Biochemist: The target is a bacterial GIY-YIG nuclease family protein, and the binder is a nanobody. Numbering runs sequentially along each chain.
Target sequence: MYYLYVLKSLKDGKLYIGSTSDLRRRLSGHNEGKVQSTKTRTPFKLKYYEAYSAEKDTRRREAALKKDGRVPAQLKKRLSESLQ
Starting nanobody: QVKLEESGGGLVQAGRSLRLSCAASEHFFRSTAIGWFRQAPGKERESVAVIFTSSGYISYADSVKGRFTISRDNAKKTLYLQMNSLKPEDTAVYYCAAYDQFIPDDESWGQGTQVTVSS

Predicted structure:
Amino acid sequence: MYYLYVLKSLKDGKLYIGSTSDLRRRLSGHNEGKVQSTKTRTPFKLKYYEAYSAEKDTRRREAALKKDGRVPAQLKKRLSESLQ
Amino acid sequence: QVKLEESGGGLVQAGRSLRLSCAASEHFFRSTAIGWFRQAPGKERESVAVIFTSSGYISYADSVKGRFTISRDNAKKTLYLQMNSLKPEDTAVYYCAAYDQFIPDDESWGQGTQVTVSS
């Protein structure tokens, strides 16, 4: 099982989008400052995730969300209270 | 049922110290993330210090590093915030909060305690 996930930084209020095959280990890594791209942005809250059986589908979803600014806005609209 | 309850706030002169306490139920004290947040008038709530309980990793806001220390007493199920060298910009309502870092909507907040730092 492969996961696309959305974090909110409680330091800067901005989102982070990533993918992983081990969601719990990856989230712990973010919050423990072990992920170089996010180590200065701890702490994080998990706001949303999706699960896929195929890794390629997860990577396509991640790329689409990162590429299109309107896709993150549409996601925020769908999950307005969860992402607050 | 008492979930999270802050105490120890008050009026204090700049440069002085204050210690906040948060009494927590067993359930919230054992959350995977527990910590202190604050909200100043006209500003958004911000994280001050958070403990990730399985590793013991602590994240501090940059503005409080070296001045504030978060700690826990496991026997009393109490979270502390030692605030040294207080500045007027530390004036805020301080909240104790707990959340599960692995569950999107699992968070709980105390009622808050006012800290006012006079110049």
How does the starting design sit?

Structural biologist: Its CDR2 lies over a target helix and the loop after it: Phe52 and Tyr57 touch Asn31, Ser55 hydrogen-bonds to Glu32, and Ser59 bonds to Thr42. CDR3 covers the rest. Phe102 rests against Arg24 and Leu27 on the helix, Gln101 bonds to Asn31, and Tyr99, Pro104 and Glu107 run along the strand from Phe44 to Tyr49. In the framework, Asp62 pairs with Lys11. All of this is modelled, and every verdict on binding below comes from a computed estimate of the interface, not from an experiment.

Biochemist: Round one changes CDR2: Ser55Thr, Tyr57Ala and Ser59Asp. Ser55 bonds to target Glu32, Tyr57 lies on Asn31 and Glu32, and Ser59 holds Thr42 and touches Pro43. What happens?

Structural biologist: The trio is predicted to diminish binding greatly, so the parent stays. The model gives no reliable placement for the new side chains. One likely cost is the tyrosine ring, which alanine cannot replace.

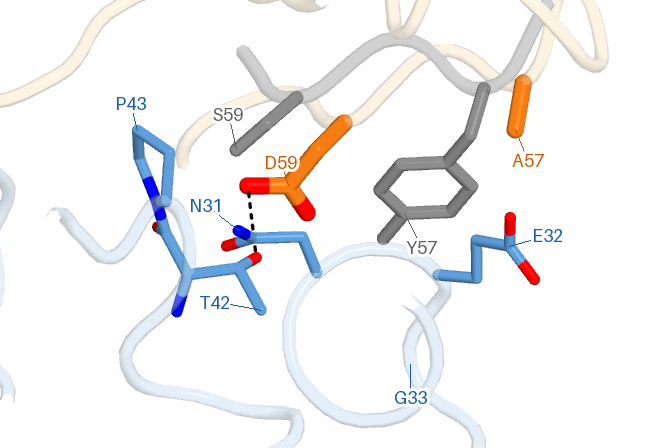
Tyr57Ala and Ser59Asp near target residues Asn31, Glu32, Gly33, Thr42 and Pro43, with the old side chains gray, the new ones orange and the target's blue. Throughout, dashed lines are the polar contacts of just the one model drawn; the discussion ignores those that don't recur across predictions.

Biochemist: Next, Phe52Ile in CDR2 with Gln101Glu in CDR3. Phe52 touches Asn31 and Pro43, while Gln101 bonds to Asn31.

Structural biologist: Predicted affinity decreases sharply, and the parent is kept. Ile52 still meets Asn31 but not Pro43. Glu101 keeps its bond to Asn31 and adds a backbone-to-backbone one with Leu46, yet Tyr99 loses its bond to Phe44's backbone. Isoleucine's lack of a flat ring may explain the lost Pro43 contact.

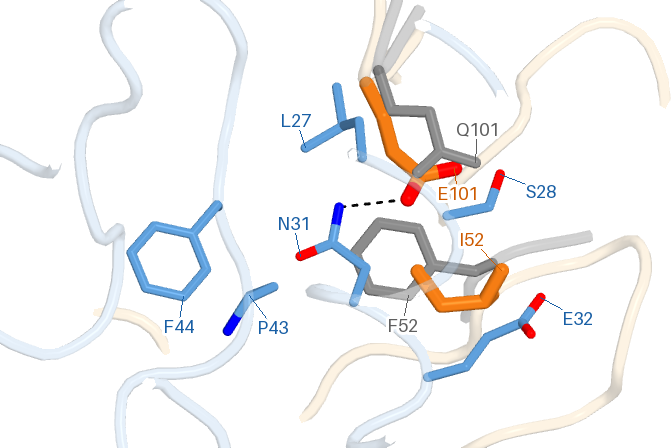
Phe52Ile and Gln101Glu, with target residues including Asn31, Pro43 and Phe44.

Biochemist: Gln101Glu returns with Ile34Val in CDR1 and Ser54Arg in CDR2. Neither Ile34 nor Ser54 has a steady target contact; Gln101 bonds to Asn31.

Structural biologist: This combination is strongly disfavored by the calculation, leaving the parent in place. None of the three new residues is placed with confidence, so the contacts don't explain the result or say which mutation matters.

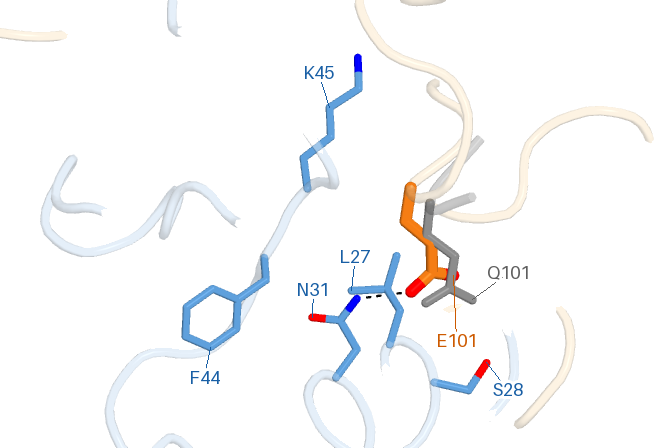
Gln101Glu near target residues Leu27, Ser28, Asn31, Phe44 and Lys45.

Biochemist: What if Phe52 keeps a ring, as Phe52Tyr, again alongside Gln101Glu? The old pair touches Asn31 and Pro43 through Phe52, and Asn31 through Gln101.

Structural biologist: It is predicted to be highly deleterious, and the parent remains. Tyr52 reaches Asn31 but, like isoleucine, misses Pro43. Val50 also leaves Pro43, and Ser55 leaves Glu32. Glu101 keeps its Asn31 bond. Tyrosine's added hydroxyl perhaps suits the nonpolar proline less well.

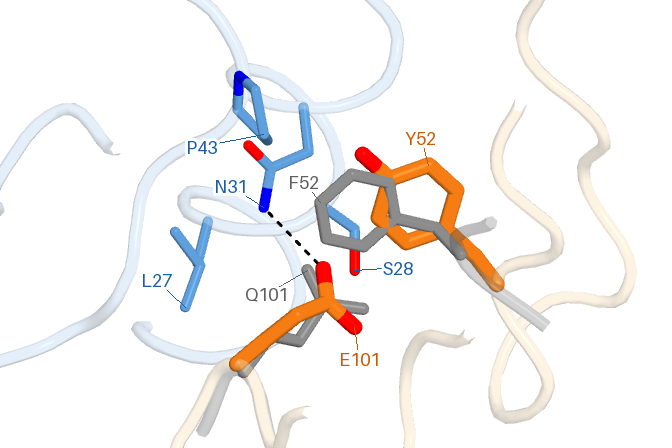
Phe52Tyr and Gln101Glu near target residues Leu27, Ser28, Asn31 and Pro43.

Biochemist: Round five combines Ser55Asn, Tyr99Gly and Phe102Leu. Ser55 bonds to Glu32; Tyr99 touches Leu10 and Lys45 and bonds to Phe44's backbone; Phe102 covers Arg24 and Leu27.

Structural biologist: Binding is predicted to fall by a large margin, so nothing carries forward. The new residues have no trustworthy positions. Glycine has no side chain with which to replace Tyr99's contacts, which probably contributes.

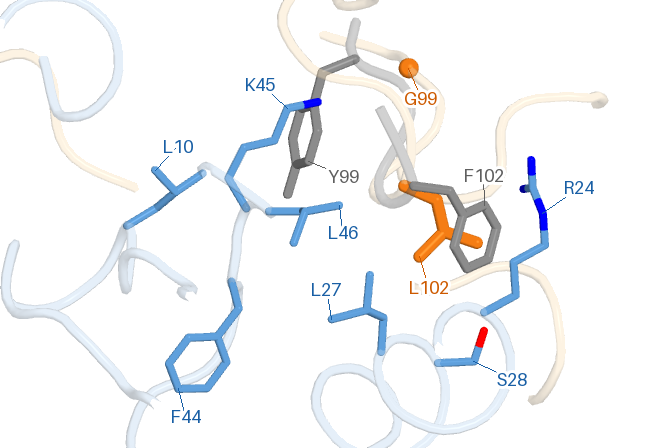
Tyr99Gly and Phe102Leu, with target residues including Leu10, Arg24, Leu27, Phe44 and Lys45.

Biochemist: Gln101Glu now comes with the small CDR1 mutation Thr32Ser. Thr32 has no steady target contact, and Gln101 has its bond to Asn31.

Structural biologist: The calculation again predicts a large loss, and the parent holds. Ser32 stays off the target, while Glu101 keeps the Asn31 bond and gains a backbone one with Leu46. With so mild a partner, suspicion falls on Glu101, though this isn't a clean test. Its negative charge may be unwelcome near target Glu32.

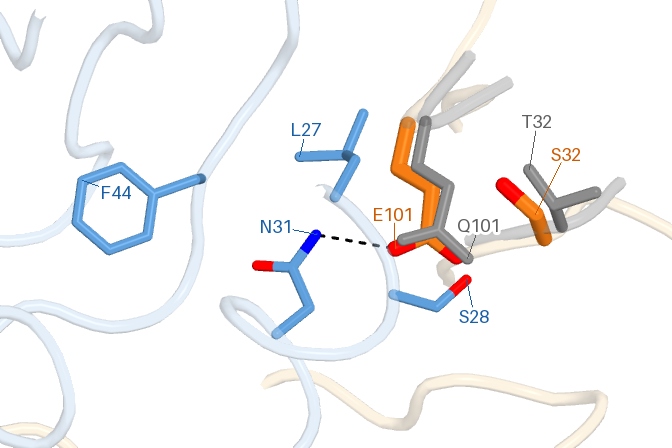
Thr32Ser and Gln101Glu near target residues Leu27, Ser28, Asn31 and Phe44.

Biochemist: Then Ser54Arg, Ile103Arg and Pro104Leu. Ser54 touches nothing steadily, Ile103 only grazes Leu46, and Pro104 covers Leu46, Lys47 and Tyr49.

Structural biologist: Together they are predicted to boost binding, and all three enter the new parent. Leu104 keeps Pro104's contacts and adds Tyr48. Arg103 makes only slight contact with Lys45 and Leu46, and Arg54 sits near target Arg24, a like charge that should not help. Leucine's larger nonpolar surface is a plausible contributor, but the three aren't separated.

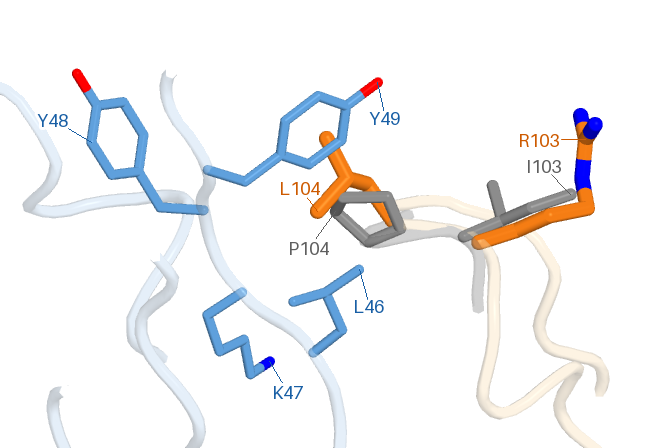
Ile103Arg and Pro104Leu near target residues Leu46, Lys47, Tyr48 and Tyr49.

Biochemist: On that parent, Phe102Glu and Leu104Ser. Phe102 lies on Arg24 and Leu27, Leu104 on the strand from Leu46 to Tyr49.

Structural biologist: Predicted affinity decreases a great deal, and both are dropped. Neither new side chain is confidently placed. Trading two nonpolar side chains for polar ones probably gives up much of the contact with the target's leucines.

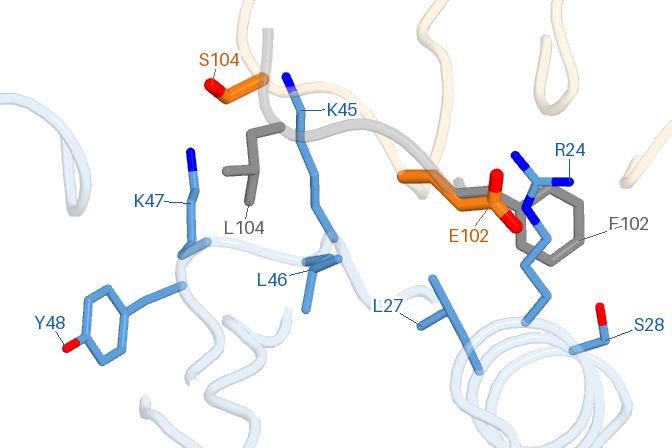
Phe102Glu and Leu104Ser, with target residues including Arg24, Leu27, Leu46, Lys47 and Tyr48.

Biochemist: Further along CDR3 come Asp105Gly and Asp106Glu. Neither aspartate has a steady contact.

Structural biologist: The pair is favored by the calculation, and both mutations join the parent. Gly105 forms a hydrogen bond to Lys45 through its own backbone, and Tyr99 now also touches Phe44. Glu106 remains clear of the target. Glycine's small size may let the loop come close to Lys45.

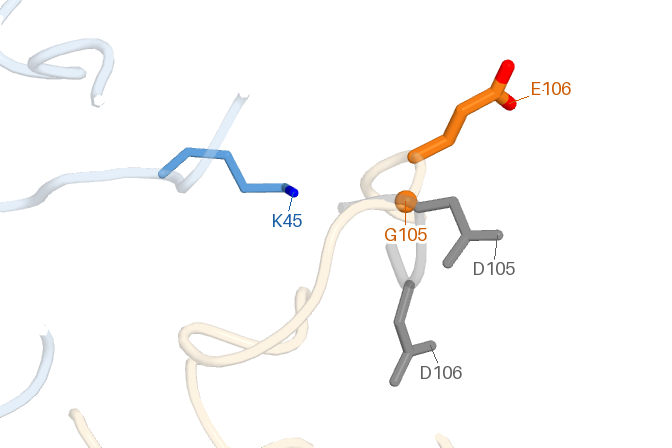
Asp105Gly and Asp106Glu near target Lys45.

Biochemist: Round ten takes Arg54 back to serine, with Tyr57Arg and Arg103Val. Arg54 sits near Arg24, Tyr57 touches Asn31 and Glu32, and Arg103 bonds to Lys45 through its backbone.

Structural biologist: It is predicted to be deleterious, though less severely than the earlier failures, and the parent stands. Arg57 bonds to the backbone of Asn31 and Glu32 and to Thr42. Val103 only skims Lys45 and Leu46, and Ser54 touches nothing. Arginine's new polar contacts perhaps don't repay the loss of tyrosine's ring.

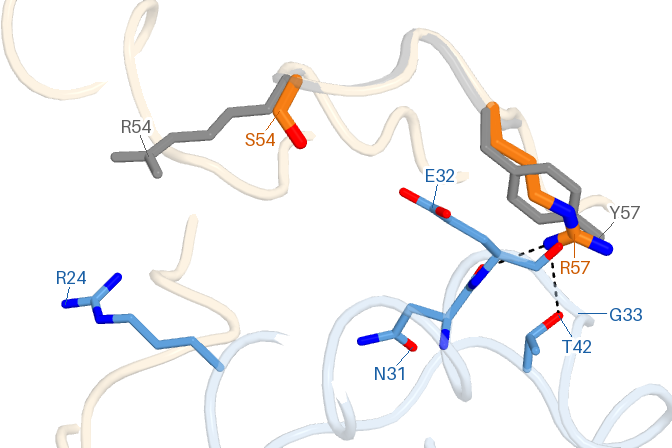
Arg54Ser and Tyr57Arg near target residues Arg24, Asn31, Glu32, Gly33 and Thr42.

Biochemist: Tyr57Arg again, now with Leu104Pro and Glu106Tyr. Tyr57 covers Asn31 and Glu32, Leu104 spans Leu46 to Tyr49, and Glu106 touches nothing.

Structural biologist: A severe drop is predicted, so the parent is unchanged. Arg57 still meets Asn31 and Glu32, and Tyr106 makes no contact. Pro104 keeps Leu46 and Lys47 but loses Tyr48 and Tyr49, while Tyr99 comes away from Phe44. Proline's smaller nonpolar surface could account for part of this.

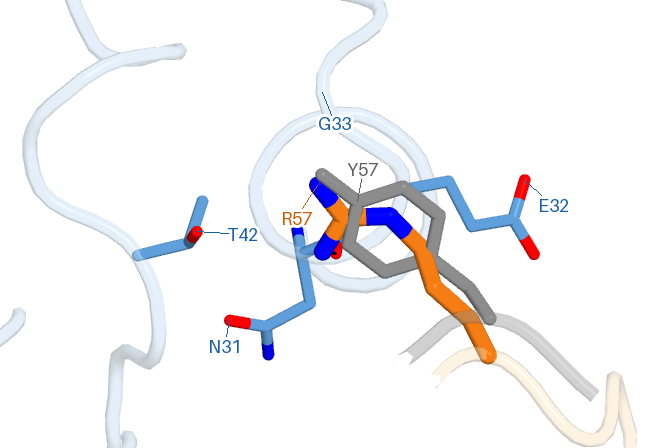
Tyr57Arg near target residues Asn31, Glu32, Gly33 and Thr42.

Biochemist: Phe28Leu in CDR1 comes with Glu107Ser at the end of CDR3. Phe28 is off the target. Glu107 rests on Lys45 and forms a salt bridge with Lys47.

Structural biologist: This is predicted to be beneficial, and both mutations are carried forward. Leu28 is still off the target and Ser107 only brushes Lys45. On paper the design gives up a charge pair, so the contacts don't explain the gain.

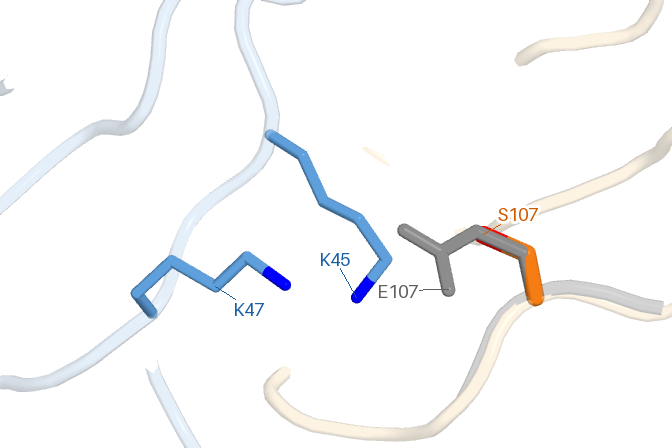
Glu107Ser near target residues Lys45 and Lys47.

Biochemist: Now Tyr57Arg with Gln101Glu, where Tyr57 touches Asn31 and Glu32 and Gln101 bonds to Asn31.

Structural biologist: The prediction is much weaker binding, and the parent stays. Arg57 bonds to Thr42 and the backbone of Asn31 and Glu32, and Glu101 keeps its Asn31 bond. However, Ser59 loses its contact with Thr42 and Pro43, and Ser47 its bond to Leu10's backbone. Swapping a ring for a long charged chain may disturb that neighborhood.

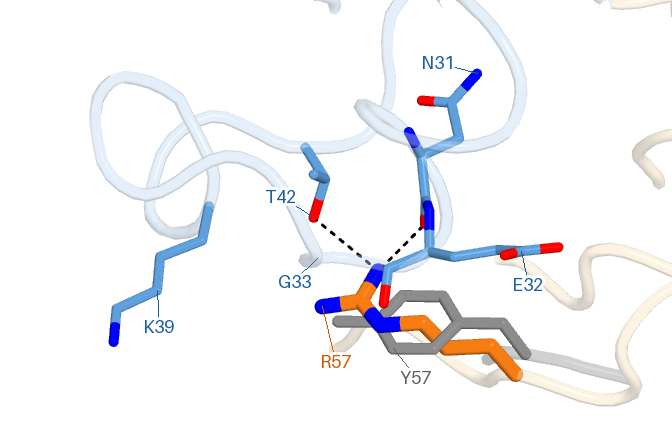
Tyr57Arg near target residues Asn31, Glu32, Gly33, Lys39 and Thr42.

Biochemist: Tyr99Glu and Phe102Trp are next. Tyr99 touches Leu10, Phe44 and Lys45 and bonds to Phe44's backbone; Phe102 covers Arg24 and Leu27.

Structural biologist: They are heavily disfavored by the calculation, and neither is kept. The model can't place them reliably. A charged glutamate is probably a poor substitute for a ring beside Leu10 and Phe44.

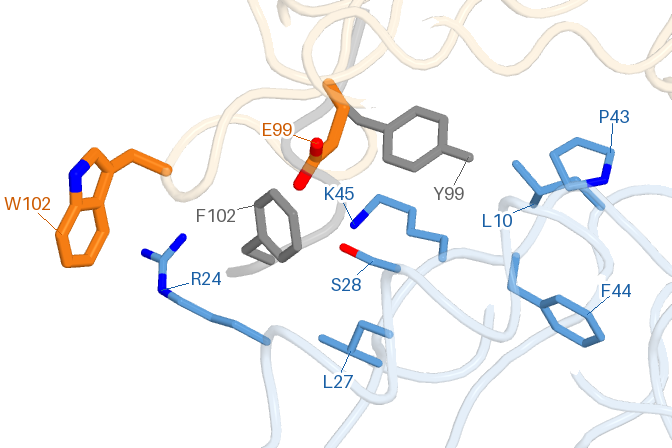
Tyr99Glu and Phe102Trp laid onto the earlier design's pose, with target residues including Leu10, Arg24, Leu27, Phe44 and Lys45.

Biochemist: In CDR2, Phe52Gly, Ser55Glu and Tyr57Val go in together. Phe52 touches Asn31 and Pro43, Ser55 touches Glu32, and Tyr57 touches both Asn31 and Glu32.

Structural biologist: Predicted affinity collapses, and the parent remains. No new position is dependable. Glu55 would bring a negative charge toward target Glu32, a likely source of repulsion.

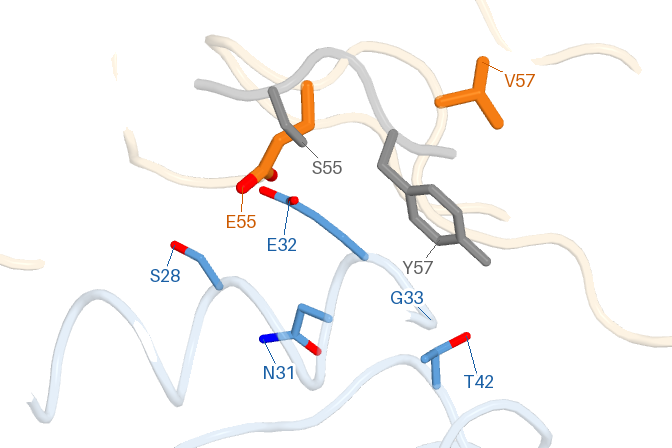
Ser55Glu and Tyr57Val laid onto the earlier design's pose near target residues Ser28, Asn31, Glu32, Gly33 and Thr42.

Biochemist: Tyr99Thr and Leu104Met are milder. Tyr99 holds Leu10, Phe44 and Lys45; Leu104 covers Leu46 through Tyr49.

Structural biologist: Even so, a large loss is predicted, and the parent is retained. Neither residue is placed with confidence. Threonine lacks the ring that Tyr99 uses, which may matter more than the modest change from leucine to methionine.

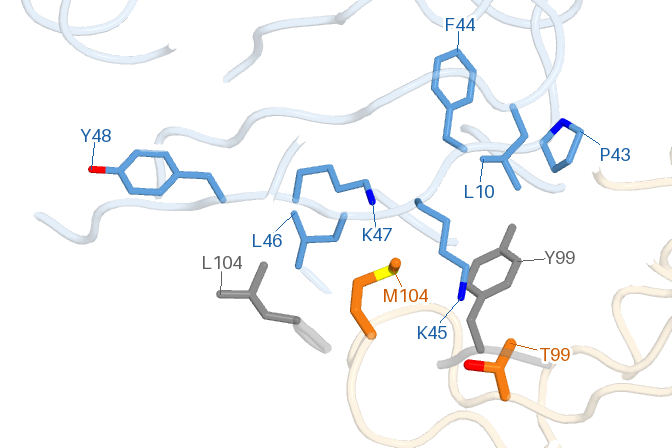
Tyr99Thr and Leu104Met, with target residues including Leu10, Phe44, Lys45, Leu46 and Tyr48.

Biochemist: And Ser55Asp, Tyr99His and Phe102Asn? Ser55 touches Glu32, Tyr99 touches Leu10, Phe44 and Lys45, and Phe102 lies on Arg24 and Leu27.

Structural biologist: Binding is predicted to be far weaker, with no change to the parent. The placements are again unreliable. Asparagine is polar and smaller than phenylalanine, so it probably covers Leu27 poorly.

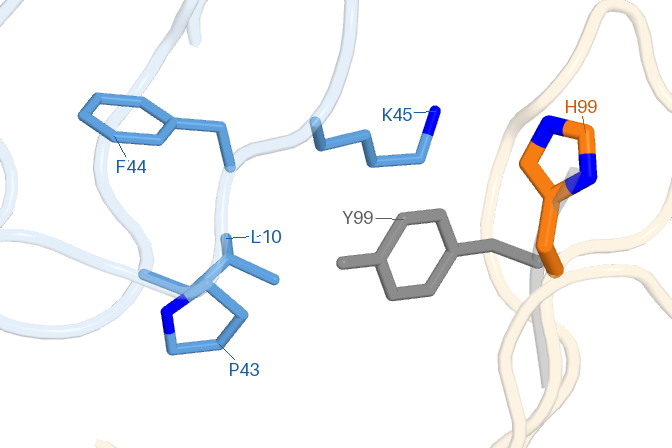
Tyr99His laid onto the earlier design's pose near target residues Leu10, Pro43, Phe44 and Lys45.

Biochemist: Phe102Ile with Gly105Arg: Phe102 covers Arg24 and Leu27, and Gly105 bonds to Lys45 through its backbone.

Structural biologist: The calculation puts this pair far below the parent, which stands. Ile102 still touches Arg24 and Leu27, and Arg105 keeps the backbone bond, but Tyr99 loses Phe44. A bulky side chain may sit less comfortably at 105 than glycine.

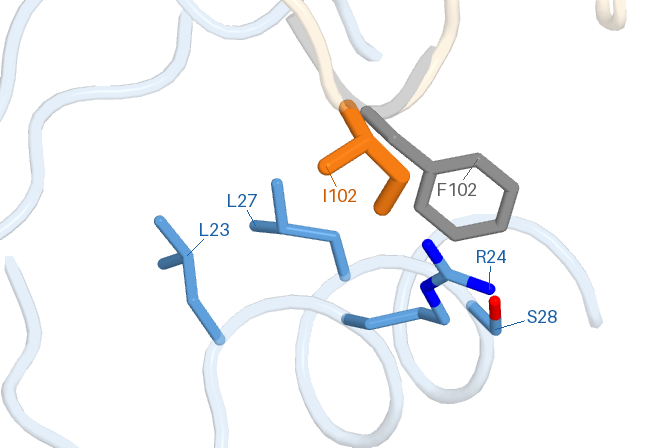
Phe102Ile near target residues Leu23, Arg24, Leu27 and Ser28.

Biochemist: Which design stands at the end?

Structural biologist: The parent from the Phe28Leu and Glu107Ser round, predicted to bind far better than the start. It carries Phe28Leu, Ser54Arg, Ile103Arg, Pro104Leu, Asp105Gly, Asp106Glu and Glu107Ser.
Final nanobody: QVKLEESGGGLVQAGRSLRLSCAASEHLFRSTAIGWFRQAPGKERESVAVIFTRSGYISYADSVKGRFTISRDNAKKTLYLQMNSLKPEDTAVYYCAAYDQFRLGESSWGQGTQVTVSS

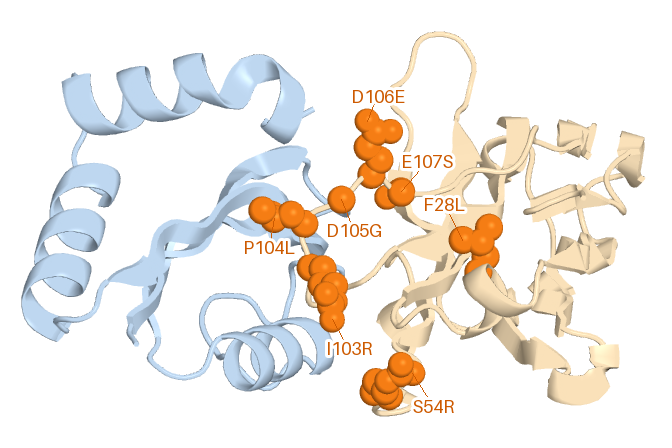
The whole final complex, target pale blue and nanobody pale orange, with the side chains that differ from the start as orange spheres.

Biochemist: So what does this target want from a binder?

Structural biologist: The predictions favor aromatic side chains at three CDR positions: Phe102 over Arg24 and Leu27, Tyr99 beside Leu10 and Phe44, and Tyr57 on Asn31 and Glu32. Every replacement tried there scores worse, though always with company. Phe52 follows the same pattern, and even tyrosine falls short.

Biochemist: And the polar positions?

Structural biologist: Keep neutral Gln101 facing Asn31; glutamate accompanies a large predicted loss in all five of its rounds. Small Ser55 suits Glu32, and acids there look risky. Ser59 serves Thr42, with aspartate tried only once, in a group. Asp62 opposite Lys11 is untested but sensible.

Biochemist: Along the strand?

Structural biologist: A leucine at 104 is favored across Leu46 to Tyr49, with glycine next to it at 105. Those gains came in groups, so credit is shared. And don't count charge pairs alone: losing Glu107's salt bridge accompanies a predicted gain, while Arg57's added bonds never bring one.